The target is an HTH LytTR-type domain-containing protein from Bacillales, possibly a single domain of it. Its binding site consists mostly of strands, bordered by loops and helices, and mixes aromatic and aliphatic side chains with charged ones.

Target sequence: MIKIVDKKLIIKKKRNIHFIPLGEVLYFEKFNHKTYVHVENKNEISLNMSLKELEIILPSNFKRTHRSFLINKELLEGLIFLNEKSYEAIFPNNKTALVVKDCLSMVMPEGVINHD

The starting design was an 83-residue minibinder with three helices: MIAEVEALIETYRRIYLEAAALLDELEAGEPDDFYDEQFRRRGEPDPPPNEENKGLAAIARRIIEVAYNIYRALLRLLRRLRQ

The two are predicted to dock like this:
């Protein structure tokens, strides 16, 4: 069971209930047919909800930047060139995600434009 | 010890991410909720599947699986070392 209530992501999994402030959620990642939420200073937690379904219920600061990543742009610490199609999205605690080049505008602050 | 674990995390993170980006490129023409919804609004037809790309995609998936699991294990180890 997964819900968003009062700016918290609520995950009921087995006998545990996790209450995660959305401001601590770094990104969601799809791997091996499972979705994982990456949270500041915690181990990742698996979910039974697709990135597409999460995108519908999450606030607008969460951006789908890759078929495998749905990131919180407010916690993004950097974008590092990876190749002609992709950038690495850098987050705290050695965590990274991917941003396809065509999605860069979705996560760039307004006014941050390439000069040169 | 912590610095050594951090270096290994960086290594496997890079391998995982580069393989995932390659897989994304090799499968760009396949049906996909992300590409269909966000980038194919221009109405352009998808290119036909490439048999060579299917073989390379299978290899990339294997690399991703191995590297990601090592990366996750290292992240958990680092968290333990910092406590």

All structures and binding effects described here were computed, not measured.

Round 1 put Y68R into the starting design, the first incumbent, and predicted binding stayed about the same. On binder helix 3, Tyr68 had hydrogen-bonded to target Glu29 and lain against it and Phe31. Arginine kept that packing and formed a salt bridge to Glu29, apparently an even trade, and the edit was not kept.

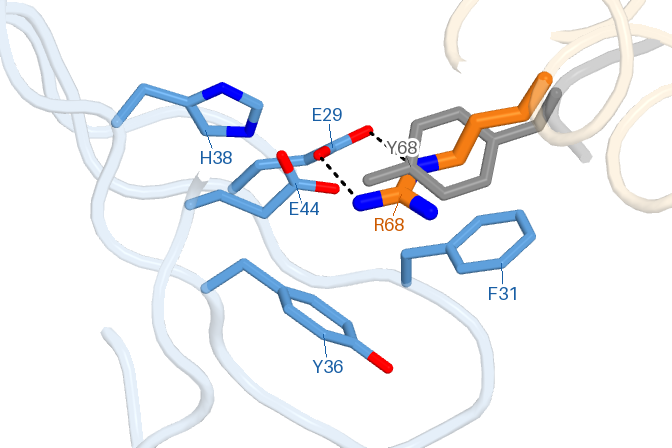
Y68R near target Glu29 and Phe31, with the old side chain gray, the new one orange and target residues blue. Dashes in these pictures mark polar contacts in a single prediction; the text counts only contacts that most of the models share.

Round 2 paired E37S with R79N and was computed to be probably indistinguishable from the incumbent. Binder position 37, on helix 2, had no steady contact either way. On helix 3, Arg79 had touched target Lys42 and hydrogen-bonded to Asn43, whereas asparagine only grazed Asn43, suggesting that this loop contact mattered little.

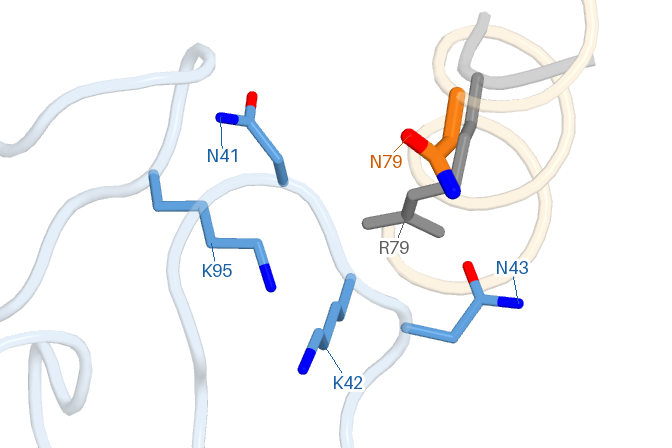
R79N beside target Lys42 and Asn43.

The R13E, R79Y variant of round 3 was predicted to engage the target less strongly than the incumbent. It could not be placed reliably, so its contacts were unknown. Arg13, on binder helix 1, had formed a salt bridge with target Glu88, which a glutamate might repel, although the two edits were not separated.

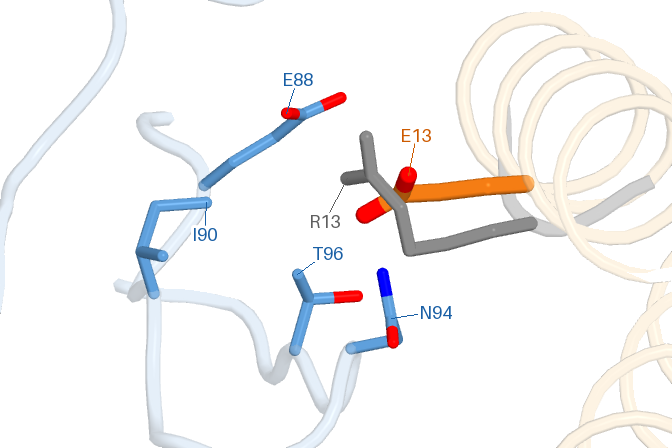
R13E near target Glu88 and Thr96, with the variant laid onto the earlier design's pose.

In round 4, L17T with R79Y left predicted affinity essentially unaltered. Leu17, on binder helix 1, had rested against target Glu88, Thr96 and Leu98. Threonine lost Thr96 but added a hydrogen bond to Glu88, perhaps in compensation. Binder Tyr79 settled against target Asn41 and Lys42, and its tolerance here cast suspicion on R13E in the previous round.

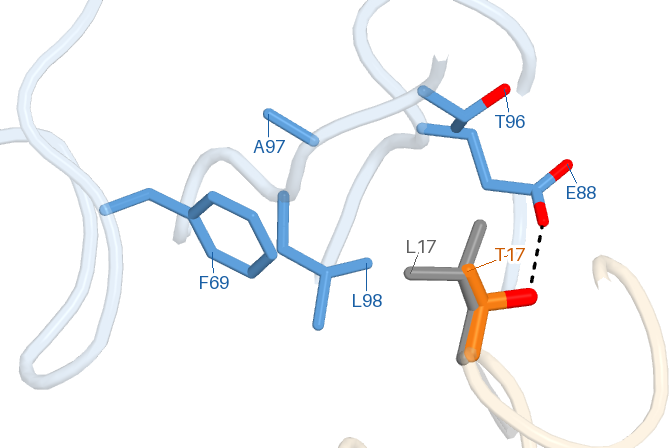
L17T among target Glu88, Thr96 and Leu98.

Round 5's variant, A21T with E65F, was modelled as equivalent to the incumbent. On binder helix 1, threonine only brushed the target patch around Leu82 and Asn83, as alanine had. On helix 3, Phe65 made fuller contact with target Phe31 and Asn32 than glutamate had, to no evident benefit.

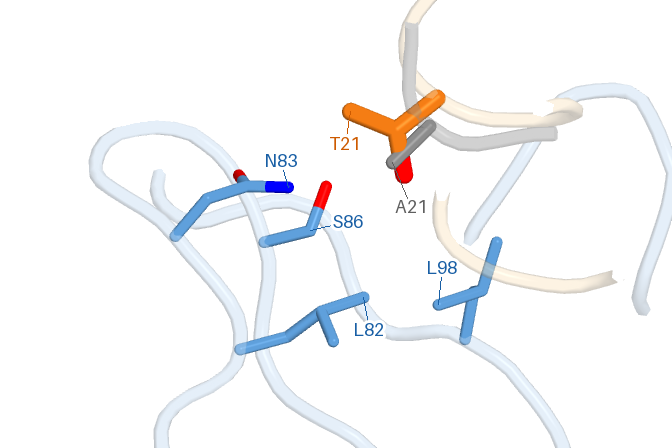
A21T facing target Leu82, Asn83, Ser86 and Leu98.

With D24A and P49G in place in round 6, the binder was predicted to bind worse, and no dependable pose emerged. Asp24, on binder helix 1, had touched target His66 and paired with Arg67, while binder Pro49 lay in a loop without steady contact. Either the lost charge or a floppier loop could have been responsible.

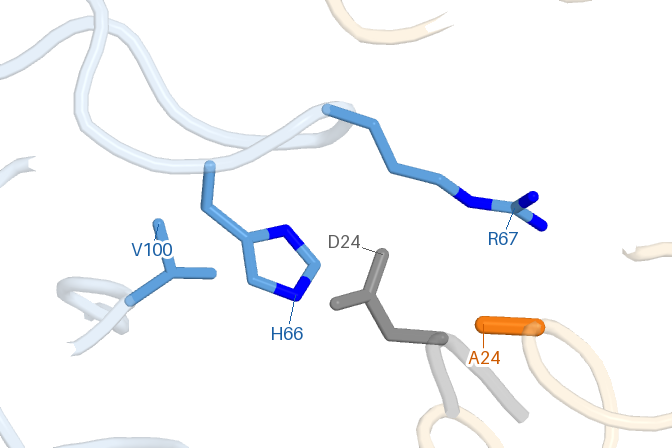
D24A beside target His66 and Arg67.

Round 7 combined D32H and R79E, computed as probably looser than the incumbent. Again the placement was uncertain. Binder loop residue Asp32 had lain against target Arg67, so the pair removed an acid near one basic target residue and added one near another, Lys42. Neither edit could be singled out.

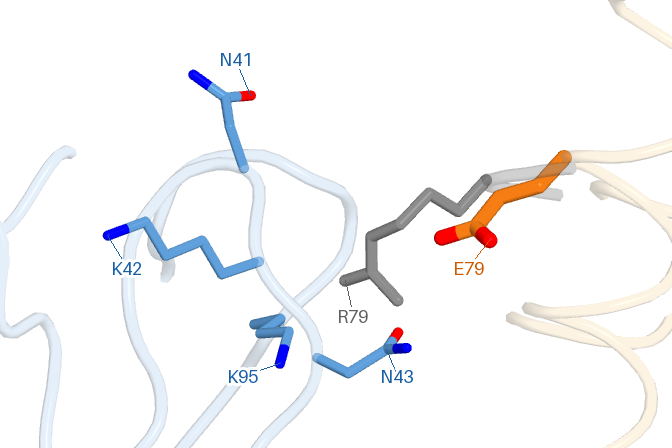
R79E near target Lys42, Asn43 and Lys95.

The Y68R, R72M variant of round 8 was predicted to engage the target far more strongly, and it became the incumbent. On binder helix 3, Arg72 had formed a salt bridge with target Glu44. Methionine instead packed against target His38 and Glu44, while binder Arg68 bridged to both Glu29 and Glu44. Since Y68R alone had been neutral, methionine plausibly freed Glu44 for Arg68 and removed a neighbouring positive charge, besides adding its own packing. Binder Arg13 also left target Glu88 for the Asn94 backbone, and binder Tyr71 gained a hydrogen bond to the backbone of target Thr96.

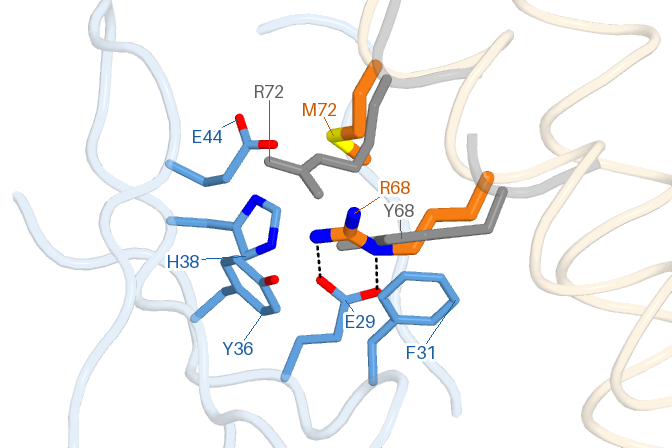
Y68R and R72M with target Glu29, Phe31, His38 and Glu44.

In round 9, A21Y with Q38V left predicted affinity about where it was. Binder Tyr21 reached target Asn83 and Lys85. On helix 2, Val38 met target Asp102, where glutamine had only skimmed Cys103. The added contacts brought no net gain, and the pair was not carried forward.

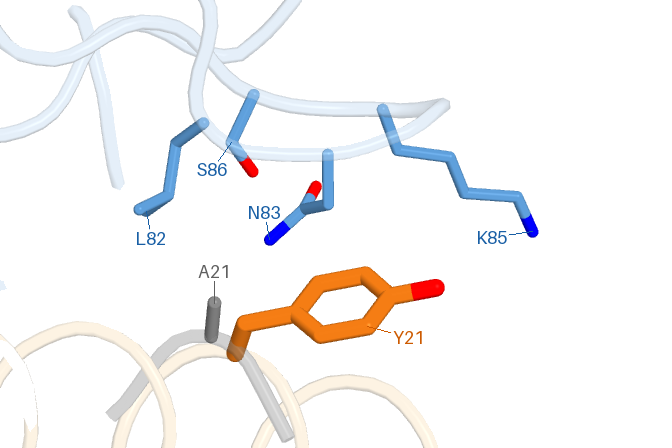
A21Y near target Asn83 and Lys85.

Round 10's variant, R13L with D24Q, behaved in the model much like the incumbent. Binder Leu13 still touched target Thr96 but lost the hydrogen bond to Asn94. Binder Gln24 kept a hydrogen bond to target His66 and replaced the Arg67 salt bridge with a bond to that residue's backbone. Neither original charge appeared essential.

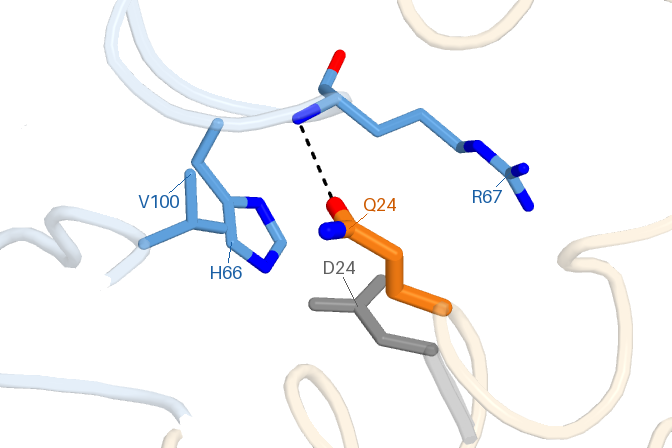
D24Q beside target His66 and Arg67.

With Q38L alone in round 11, the binder was predicted to bind better and became the incumbent. Leucine lay against target Asp102, whereas glutamine had hardly reached the target. A nonpolar, helix-friendly side chain may have seated helix 2 better. The gain came even though binder Arg68 lost its bridge to target Glu44.

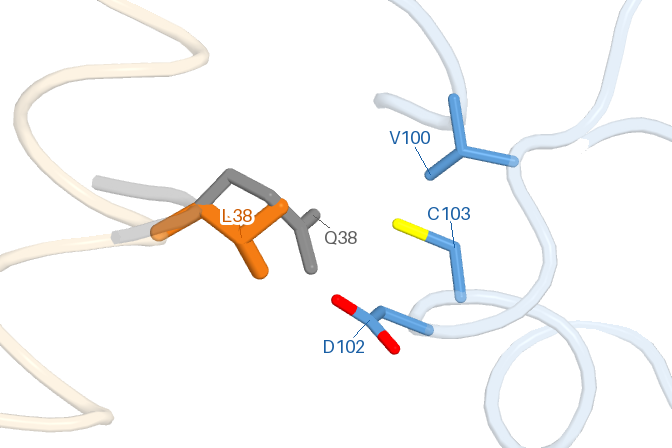
Q38L near target Val100, Asp102 and Cys103.

Round 12 tested Y71W, computed as probably looser than the incumbent. Tyr71, on binder helix 3, had hydrogen-bonded to the target backbone at Asn94 and Thr96. Tryptophan merely leaned on Thr96, and binder Arg13 lost its own bond to Asn94. The larger ring apparently could not substitute for the tyrosine hydroxyl, which can both donate and accept hydrogen bonds.

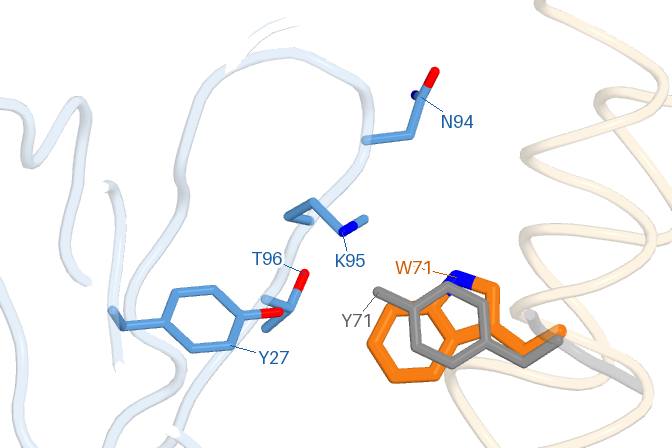
Y71W beside target Asn94 and Thr96.

The Y16L, A21Y variant of round 13 was predicted to engage the target far less strongly than the incumbent. Tyr16, on binder helix 1, had hydrogen-bonded to target Glu29 and touched Phe69, while leucine made no lasting contact. Binder Tyr21 met target Asn83. Because A21Y had been tolerated in round 9, losing Tyr16 was the likelier cause, though it was not tested alone.

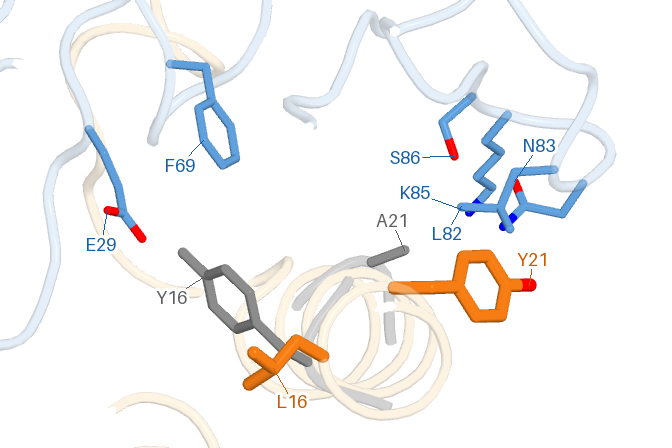
A21Y and Y16L with target Glu29, Phe69 and Asn83.

In round 14, Y35D with R68Y severely compromised predicted affinity. On binder helix 2, Tyr35 had covered target Arg67 and Val100, but aspartate scarcely reached Arg67. Restoring binder Tyr68 exchanged the salt bridge to target Glu29 for a hydrogen bond and gave up contact with Tyr36. Both losses could have contributed.

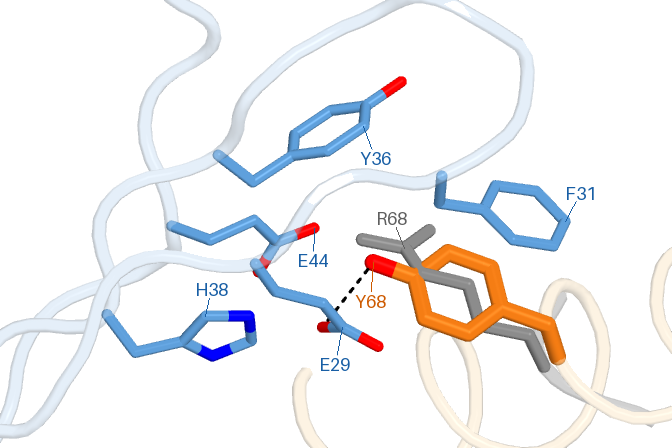
R68Y near target Glu29, Phe31 and Tyr36.

Round 15's variant, D24A with D46R, was modelled as an improved binder, and both edits were carried forward. Binder Ala24 simply rested on target Arg67, giving up the salt bridge and the hydrogen bond to His66. Binder loop position 46 had no steady contact before or after. Binder Arg68 regained its bridge to target Glu44, but the contacts at the edited positions did not explain the gain. D24A was evidently tolerable here, so round 6 may have reflected P49G or the earlier background.

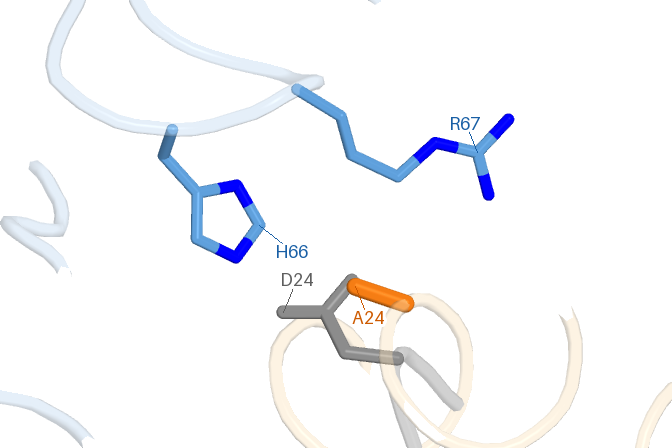
D24A with target His66 and Arg67.

With F34Q and E65L in place in round 16, the binder was predicted to bind far worse. Phe34, on binder helix 2, had nestled among target Arg64, Thr65, His66, Arg67, Val100 and Cys103. Glutamine touched only target Lys52, and binder Asp33 and Leu38 lost their previous contacts too. Binder position 65 met target Phe31 with either side chain, so removal of the aromatic anchor was the more plausible cause.

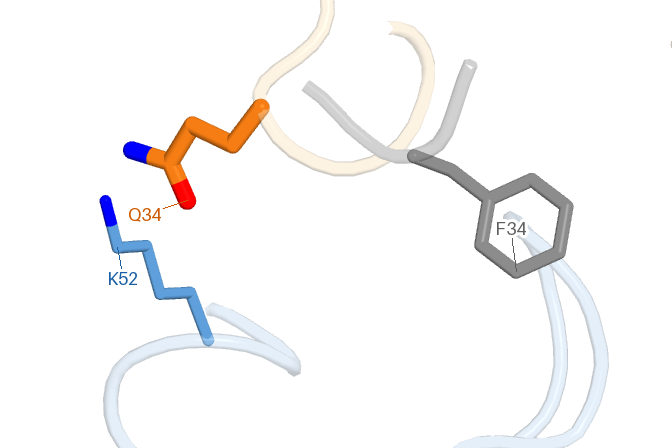
F34Q near target Lys52, with the old binder laid onto the new pose.

Round 17 tested R68K, computed as much looser than the incumbent. Lysine retained the salt bridge to target Glu29 and contact with Phe31, but lost Glu44 and Tyr36. Positive charge alone therefore seemed insufficient. Arginine's broad, flat guanidinium group can span two acids and lie against aromatic rings in a way that lysine's amine cannot easily match.

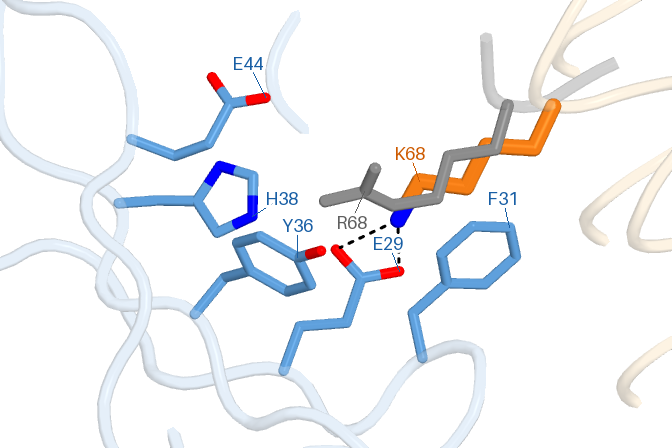
R68K among target Glu29, Phe31, Tyr36 and Glu44.

The R68Y variant of round 18 was predicted to engage the target far less strongly than the incumbent. Tyrosine hydrogen-bonded to target Glu29 and touched Phe31, but both salt bridges disappeared, and binder Met72 lost contact with target Glu44. This isolated the value of Arg68 and, together with round 1, suggested that it worked jointly with Met72.

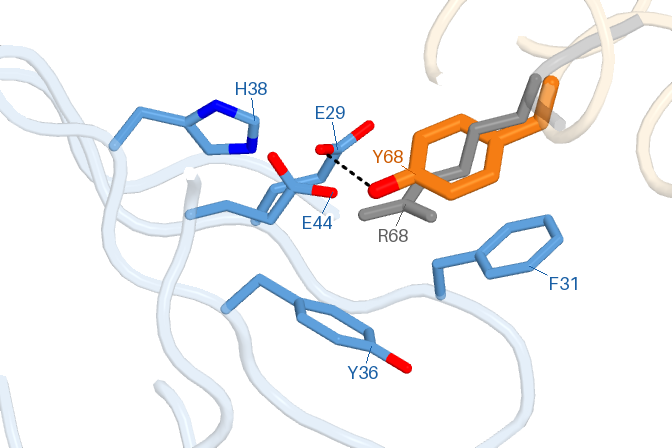
R68Y among target Glu29, Phe31, Tyr36 and Glu44.

In round 19, L38V with G55P improved predicted affinity, and both edits were kept. Binder Val38 touched target Asp102 as leucine had, and position 55, in binder helix 3, had no steady contact either way. The contacts did not account for the gain, although proline might have stiffened a backbone that glycine left flexible.

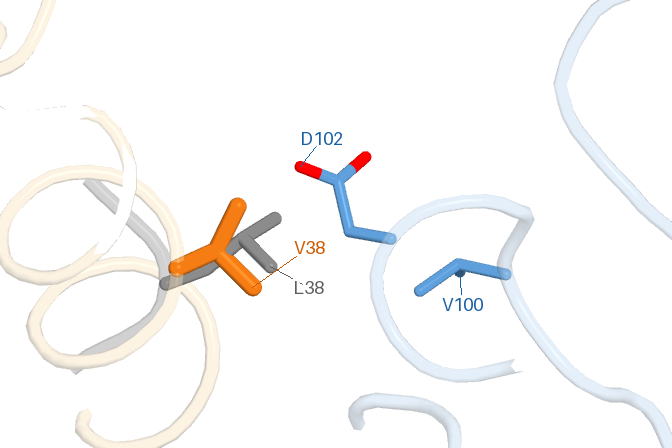
L38V near target Val100 and Asp102.

The round 19 variant was the best overall, with a confidently modelled interface and far better predicted binding than the start. It carried D24A, Q38V, D46R, G55P, Y68R and R72M.

Final sequence: MIAEVEALIETYRRIYLEAAALLAELEAGEPDDFYDEVFRRRGEPRPPPNEENKPLAAIARRIIEVARNIYMALLRLLRRLRQ

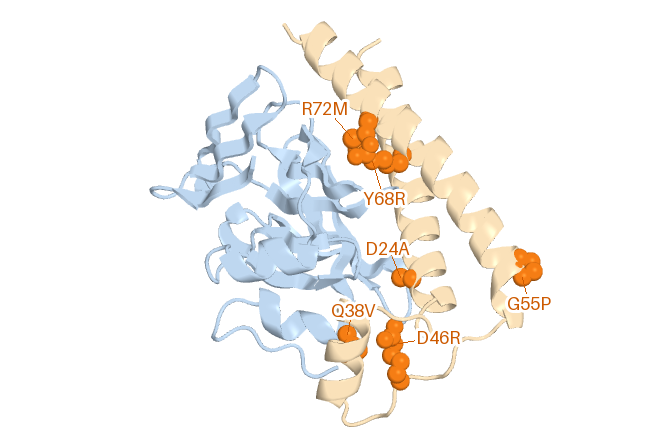
The whole final complex, with the target pale blue, the binder pale orange and side chains that differ from the start as orange spheres.

Against this target, the predictions favored an arginine at binder position 68 spanning target Glu29 and Glu44, accompanied by methionine at 72 instead of a second arginine. They also favored tyrosine at 71 for bonding to the target backbone, and an aliphatic residue at 38 against target Asp102. Paired edits pointed, less directly, to keeping binder Phe34 in its pocket beside target Val100 and Cys103, and binder Tyr16 between target Glu29 and Phe69. Binder positions 21, 24, 65 and 79 accepted varied side chains, and extra contact at 21 or 65 brought no evident reward. The predictions argued against lysine or tyrosine at 68 once Met72 was present, against tryptophan at 71 and, more tentatively, against an acid at 13 or the loss of the aromatic rings at 16 and 34.